# Changing a minibinder against an HTH cro/C1-type protein

Our target is an HTH cro/C1-type domain-containing protein from Paenibacillaceae.

Target sequence: MRVDNRSLRLEIEDQMKLHGYSLNKVAELTGINAGNLSMVLNGRARAMTIGHLDALAEVFGKHPGWLYELYTEECISDNKVSRPRLIPYLVRCVETGRVDCIEPVVSKILDNPKNVSIIFAAAEKLFENGRLEESAHFYQLVVDNNTYYKCH

Starting binder: QDDDDDKKEEAAKILKQLVAKIEKIVKKLLKAERKRRASGGSEEDEEEIEELEEEYRAAGKELLAEYKKMVEDQ

Predicted structure:
């Protein structure tokens, strides 16, 4: 059974209460299917995508990247990472200016060196998007946060 | 000096050199992009950018390969 990222959901629920928005109203405003949104927010059975979080931020009048510190638990459990959530999250951290969230994630996931391909995939997407310097920085983060290398 | 320590130092040096190579390619790409913008996009400028993009992708693949090799030697 997947453990819910309670902190993230509580912040979203607080915003719904503040704005007086029902689940159906949020679904209408975001364009997210109401059943899907219900499972993401209330069912605790489905992980939130970064696209879901960005749409919610817009509906609540928040700046992009508003809850990105809390989103990391959606991508990383104790010994597991979610490649399909983590790669877009890292790209969105660059795009929204939340670069402060990147190195803690990179440092954590490189405890397992197999996860390096996630960082390289994010770098490749940044390059494709024209973010050349940010793409190169991701390669530097790999070198800087390599466990073989960290002892020096 | 221990042979294992020398191998670890050499591997780390190779990785640093590859990242420096990538950063250099990015600087060249930024310069080539400015030149393309200034010239209105000549065929020569487009070819330079395409060649540099291929160099970037190749260097990234090389870095990944060296990283995997270093990890396997652990």
């Amino acid at each position: 059974m997947r453990v819910d990222n309670r902190s993230l959901r509580l912040e979203i629920e607080d915003q719904m209460k503040l704005h007086g928005y029902s689940l159906n109203k949020v679904a209408e405003l975001t364009g997210i299917n109401a059943g899907n949104l219900s499972m993401v927010l209330n069912g605790r059975a489905r992980a939130m995508t970064i696209g879901h979080l960005d749409a919610l931020a817009e509906v609540f009048g928040k700046h992009p990247g508003w809850l990105y510190e809390l989103y990391t638990e959606e991508c990383i459990s104790d010994n597991k990472v979610s490649r399909p959530r983590l790669i877009p999250y890292l790209v969105r951290c660059v795009e929204t200016g939340r670069v402060d969230c990147i190195e803690p994630v990179v440092s954590k996931i490189l405890d397992n060196p197999k996860n390096v391909s996630i960082i390289f995939a994010a770098a490749e997407k940044l390059f494709e998007n024209g973010r050349l310097e940010e793409s190169a920085h991701f390669y530097q983060l790999v070198v800087d946060n390599n466990t073989y290398y960290k002892c020096h | 000096q221990d042979d294992d320590d020398d191998k670890k130092e050499e591997a780390a040096k190779i990785l640093k050199q590859l990242v420096a190579k990538i950063e250099k390619i990015v600087k060249k790409l930024l310069k080539a992009e400015r030149k393309r913008r200034a010239s209105g996009g000549s065929e020569e400028d487009e070819e330079e950018i395409e060649e540099l993009e291929e160099e970037y992708r190749a260097a990234g693949k090389e870095l990944l390969a060296e990283y995997k090799k270093m990890v396997e030697d652990q």

Every structure and outcome here is a model's prediction, and none has been tested experimentally.

## Step 1: L15Q and V71I

Given L15Q and V71I, the model expects weaker binding than for the starting binder, our current lead. Binder L15 only grazes target V143 and N146, while glutamine here hydrogen-bonds to target Y149. At binder position 71, isoleucine keeps valine's contact with target P113 and adds K114. These added contacts don't explain the loss.

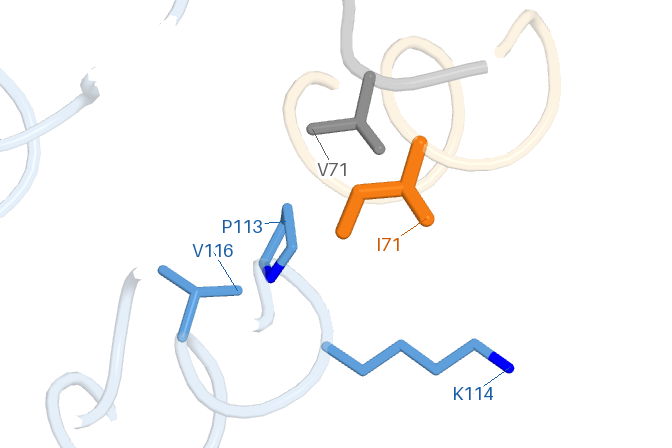
V71I near target P113, K114 and V116, with the old side chain gray, the new one orange and target residues blue. These views use one predicted model apiece and draw its polar contacts as dashes; the description keeps to bonds found in a majority of the models.

## Step 2: V71I and Q74N

The V71I, Q74N variant is predicted to bind more weakly than the current lead. Binder I71 still rests on target P113, and the shorter amide at the binder's tail still reaches target Y148. Both changes keep their partners, so again we have no clear cause.

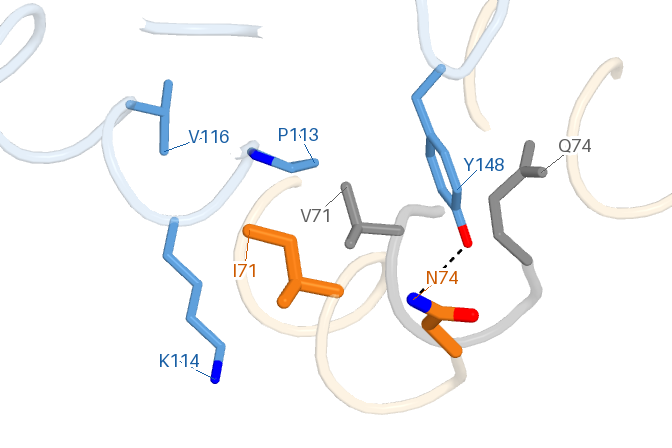
V71I and Q74N with target P113, K114, V116 and Y148.

## Step 3: Y56H and L64F

The model says Y56H with L64F greatly weakens the interface. In the current lead, binder Y56 lies against target F127 and Y139 and hydrogen-bonds to S135, while binder L64 meets target F120. The variant cannot be placed reliably. Histidine is shorter and lacks the hydroxyl, which could matter, but we can't separate the two changes.

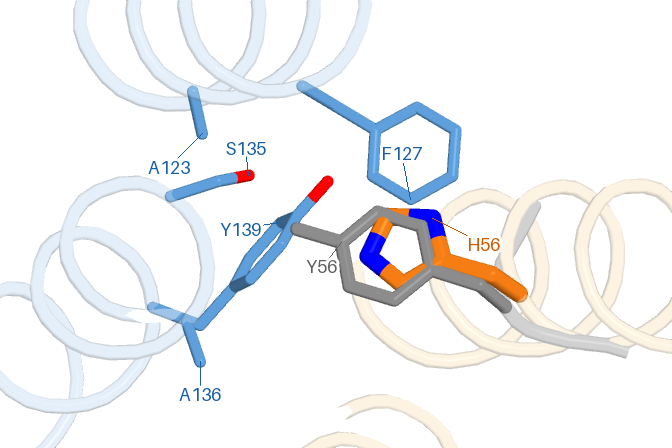
Y56H with target F127, S135 and Y139.

## Step 4: L30K and Y56L

Grafting L30K and Y56L onto the current lead sharply loosens its predicted grip. Lysine brings a charge where binder L30 covers target L132 and E133. Leucine at 56 stays hydrophobic, but offers neither a ring for target F127 and Y139 nor a hydrogen bond for S135. With no trustworthy bound structure, these remain possible causes.

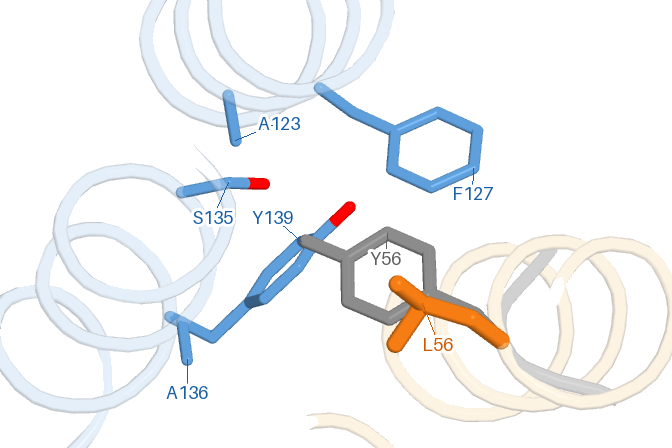
Y56L with target F127, S135 and Y139.

## Step 5: A11L and E23L

For A11L with E23L, predicted affinity is compromised. Binder position 11 makes no lasting target contact with either side chain, and position 23 just brushes target A136 and Q140 before and after. The leucines add greasy surface without finding anything new to cover, though the contacts leave the decline unexplained.

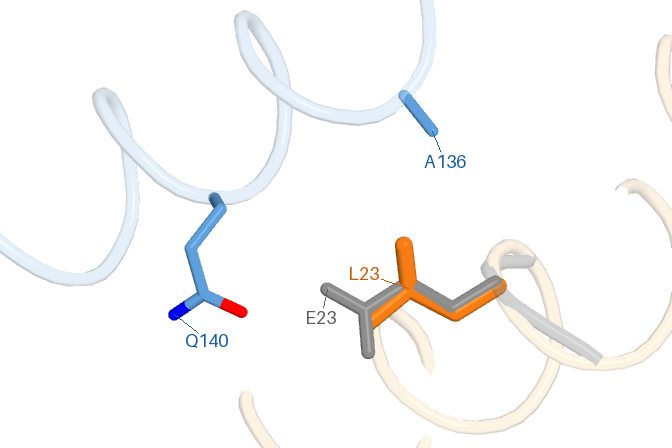
E23L beside target A136 and Q140.

## Step 6: L29K and E53P

The model marks L29K with E53P as strongly affinity-lowering. Binder L29 and E53 approach target F127 from different helices. Lysine puts a charge by that ring, and proline, lacking a backbone amide hydrogen, tends to disrupt helices. Either could explain why the model no longer settles on a binding mode.

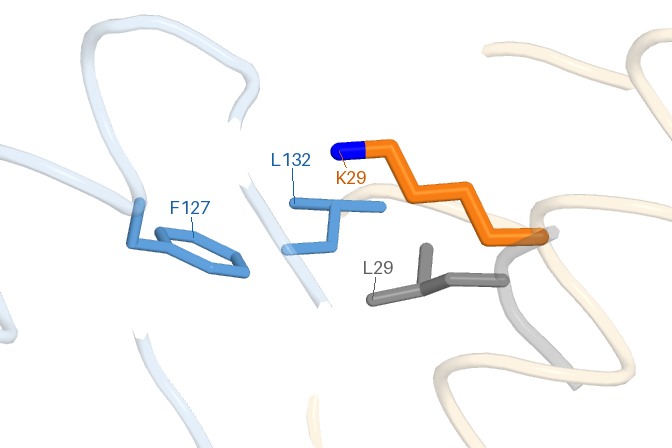
L29K near target F127 and L132, with the variant laid onto the earlier design's pose.

## Step 7: L15V and E53D

With L15V and E53D, we expect much weaker binding. These look like mild changes, yet the variant's position on the target becomes uncertain. Shorter side chains may lose binder L15's light touch on target V143 and N146, or binder E53's reach to target F127. Valine and aspartate are also poorer helix formers than the residues they replace.

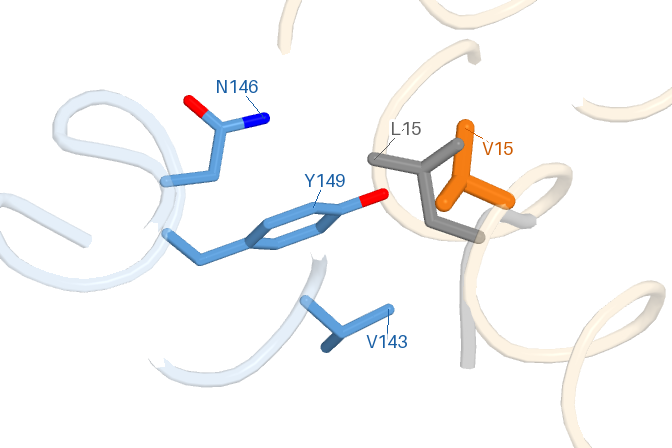
L15V near target V143, N146 and Y149.

## Step 8: Y56L and G60F

The Y56L, G60F variant is a far weaker binder than the current lead in the prediction, and its placement is unreliable. We again remove the binder tyrosine's ring and hydroxyl. One turn along, binder G60 sits just within reach of target F120 and Y139, and phenylalanine may be too large for that space.

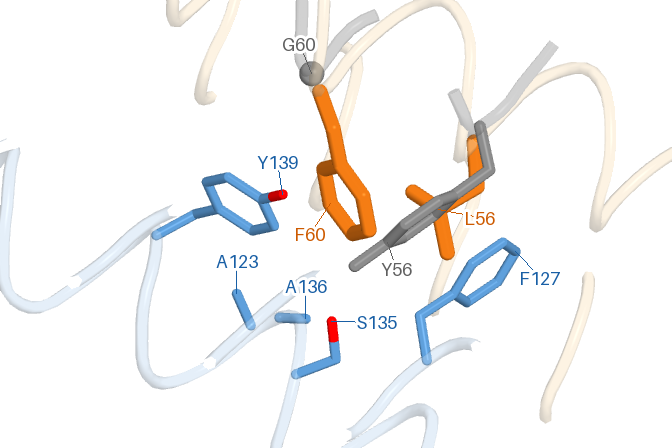
Y56L and G60F with target F127, S135 and Y139.

## Step 9: L29I and Y56H

According to the model, L29I with Y56H badly weakens the interface, leaving no dependable bound structure. Isoleucine reshapes the binder side chain facing target F127 while keeping it hydrophobic. But notice the recurring feature: every replacement of binder Y56 accompanies a large loss. That suggests the tyrosine matters, although it is never changed alone.

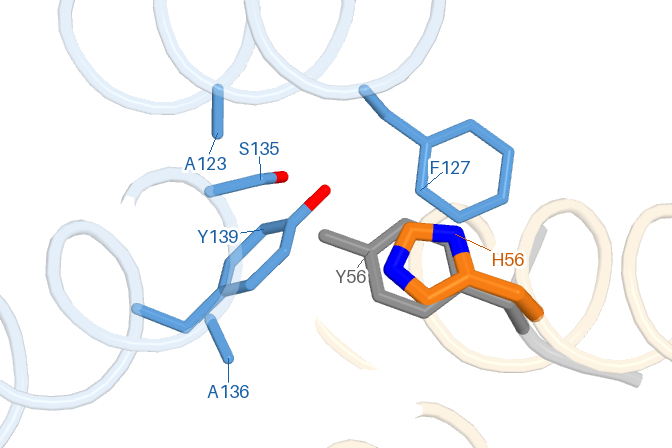
Y56H with target A123, F127, S135, A136 and Y139.

## Step 10: E23P and V71I

Adding E23P and V71I loosens the current lead's modelled hold. Proline gives up binder E23's faint contact with target A136 and Q140 and may strain the binder's first helix. Binder I71 stays on target P113. V71I keeps appearing in variants that fare worse, but always with another change.

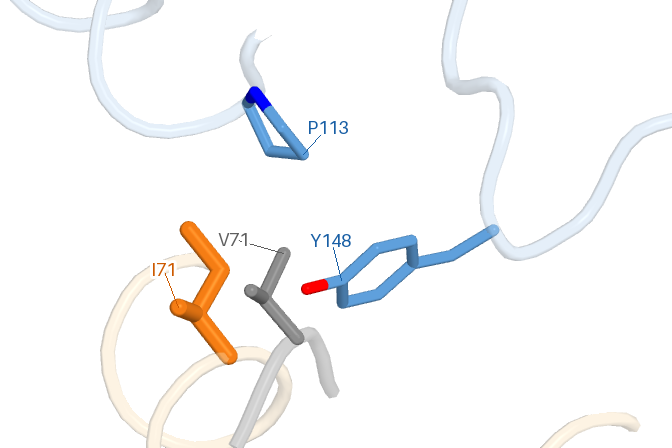
V71I with target P113 and Y148.

## Step 11: K8R and I22K

Computed affinity for K8R with I22K falls steeply, and the model cannot place the binder with confidence. Arginine preserves the charge of binder K8, which leans on target Y148. I22K is the more drastic change, putting a charge where the binder's isoleucine nestles against target A136 and Y139. Burying that charge is a plausible cost.

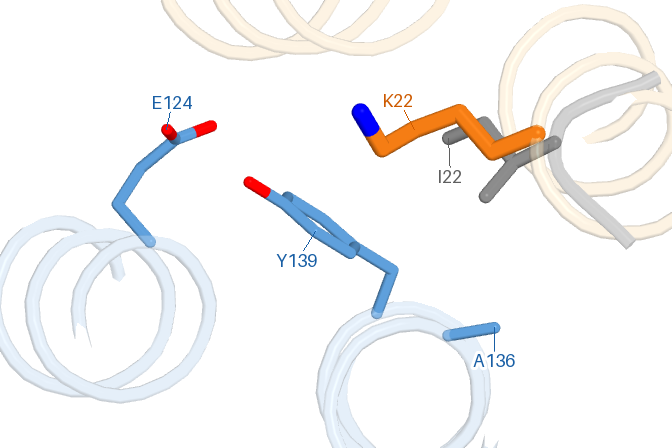
I22K near target E124, A136 and Y139.

## Step 12: L64F and K68M

The L64F, K68M variant is predicted to be strongly affinity-enhancing, and it becomes the current lead. Where binder L64 reaches only target F120, phenylalanine spans V116, S117 and F120. Binder K68 has no stable partner, whereas methionine lightly touches target P113 and V116.

Together they seem to cover this largely nonpolar patch more fully, though we can't divide the credit. L64F also appears in step 3, which adds to the suspicion that Y56H drives the loss there.

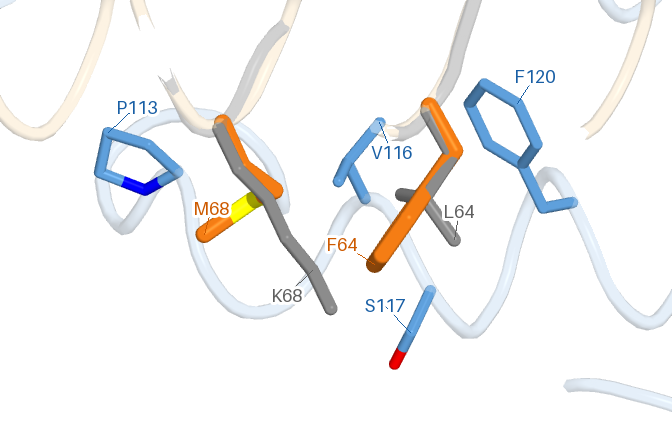
L64F and K68M with target P113, V116, S117 and F120.

## Step 13: M68F and Q74N

Given M68F and Q74N, the model expects greatly diminished binding. Binder F68 presses against target K114 and V116, and binder N74 adds a hydrogen bond to target Y148. Meanwhile, binder F64 loses target V116. The new ring may be crowding its neighbour, but Q74N also accompanies the loss in step 2 and could contribute.

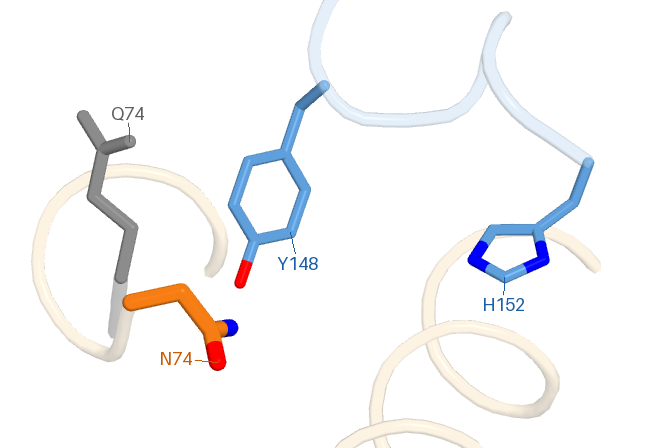
Q74N near target Y148 and H152.

## Step 14: D5E and F64Y

The D5E, F64Y variant is about level with the current lead in predicted binding, so we keep F64 and D5. Binder position 5 forms no persistent target contact either way. Tyrosine at 64 covers the same target V116, S117 and F120, suggesting that the ring is what counts and a hydroxyl is tolerated.

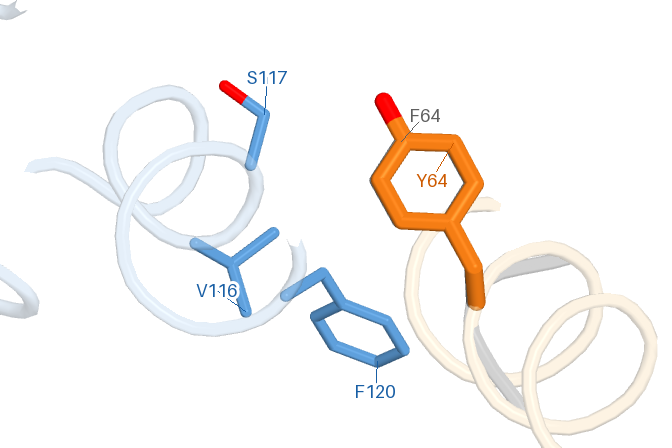
F64Y with target V116, S117 and F120.

## Step 15: V19L and G60V

The model says V19L with G60V strengthens the interface, and we carry both into the current lead. Binder L19 keeps valine's partners, target Y139, Q140 and V143, with a longer side chain. Binder V60 now sits firmly against target F120 and Y139, which glycine hardly reaches, although binder I22 loses target A136.

Modest added bulk probably fills space around target Y139. Valine may fit where the phenylalanine of step 8 does not, but that variant also lacks binder Y56.

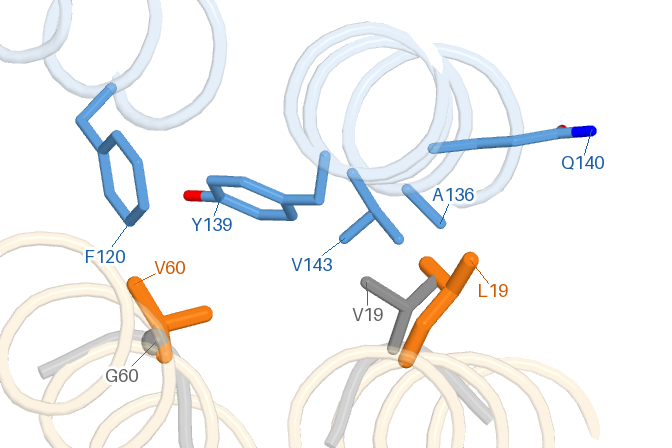
V19L and G60V with target F120, A136, Y139, Q140 and V143.

## Step 16: E23K and L30Q

Grafting on E23K and L30Q leaves the predicted grip about the same, and neither is kept. Binder K23 gains a hydrogen bond to target Q140. Binder Q30 gains one to target E133, but gives up leucine's contact with L132. These gains and losses may cancel, and hydrogen bonds near an interface's edge often add little because water competes for them.

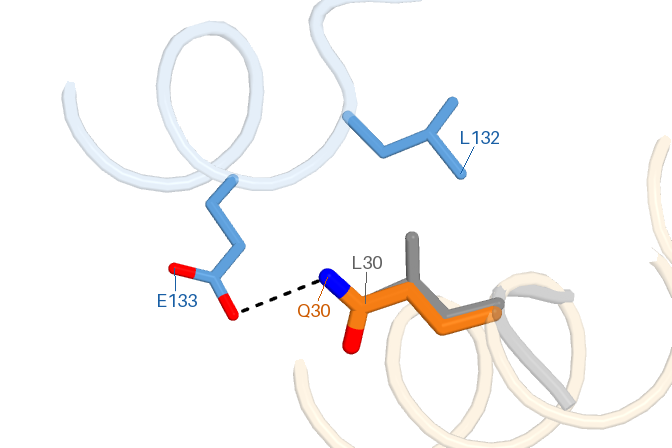
L30Q beside target L132 and E133.

## Step 17: L19F and E23R

For L19F with E23R, predicted affinity is severely compromised. The binder shifts, and its F19 meets target F127, L132 and A136 instead of Y139, Q140 and V143. Binder R23 touches target Y139 and forms a salt bridge with E124, but binder V26 loses target E133 and binder L29 loses target F127. Perhaps the ring is too large for leucine's site, or arginine favors the shifted arrangement.

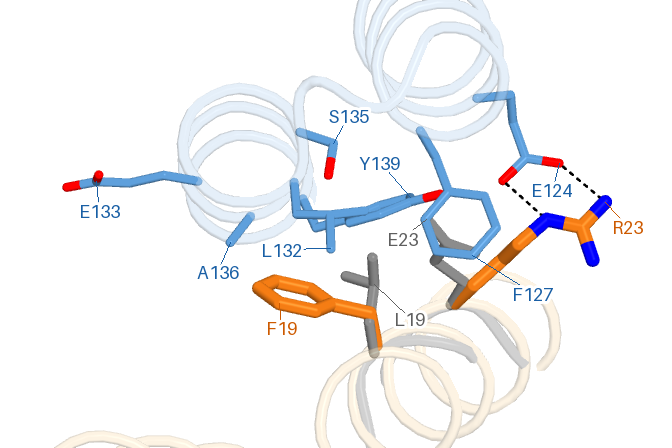
L19F and E23R with target E124, F127, L132, A136 and Y139, the old binder laid onto the new pose.

## What this target wants from a binder

Our best design comes from step 15 and carries V19L, G60V, L64F and K68M. It is predicted to bind far better than the start, with a confidently modelled interface.

Final binder: QDDDDDKKEEAAKILKQLLAKIEKIVKKLLKAERKRRASGGSEEDEEEIEELEEEYRAAVKELFAEYMKMVEDQ

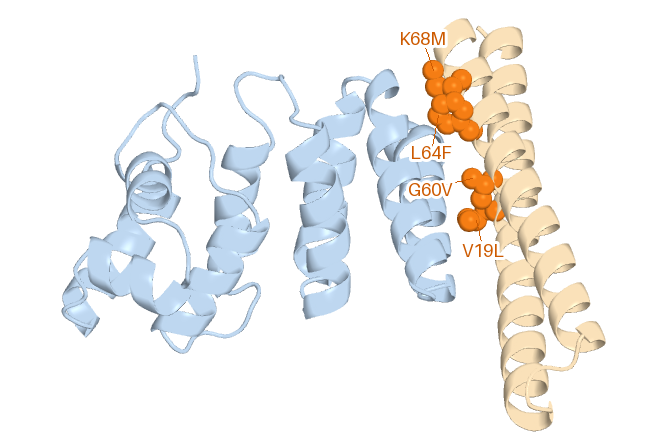
The final complex, with the target pale blue, the binder pale orange and side chains that differ from the start as orange spheres.

The predictions favor two binder helices laying mostly hydrophobic side chains across target F120, F127 and Y139. On the first helix, they favor leucine at 19 against target Y139, Q140 and V143, with binder L15 and I22 alongside. Binder V26, L29 and L30 cover the area around target L132, though position 30 appears to accept glutamine.

On the second helix, they favor tyrosine at 56, offering a ring to target F127 and Y139 and a hydrogen bond to S135. Binder E53 and R57 also flank target F127. Compact valine at 60 joins binder L63 against target F120 and Y139. Position 64 suits phenylalanine or tyrosine, with methionine nearby at 68, while binder Y67 and V71 extend the contact to target V142 and P113.

Since the changes come in pairs, the warnings are inferences. The predictions disfavor replacing binder Y56, putting lysine at 22 or 29, shortening E53, introducing proline into the helices, and placing large rings at 19 or 68, and possibly 60. V71I and Q74N appear only in variants predicted to bind more weakly. Above all, the model favors filling the nonpolar surface with side chains of the right size, and a new hydrogen bond or salt bridge is no guarantee of a gain.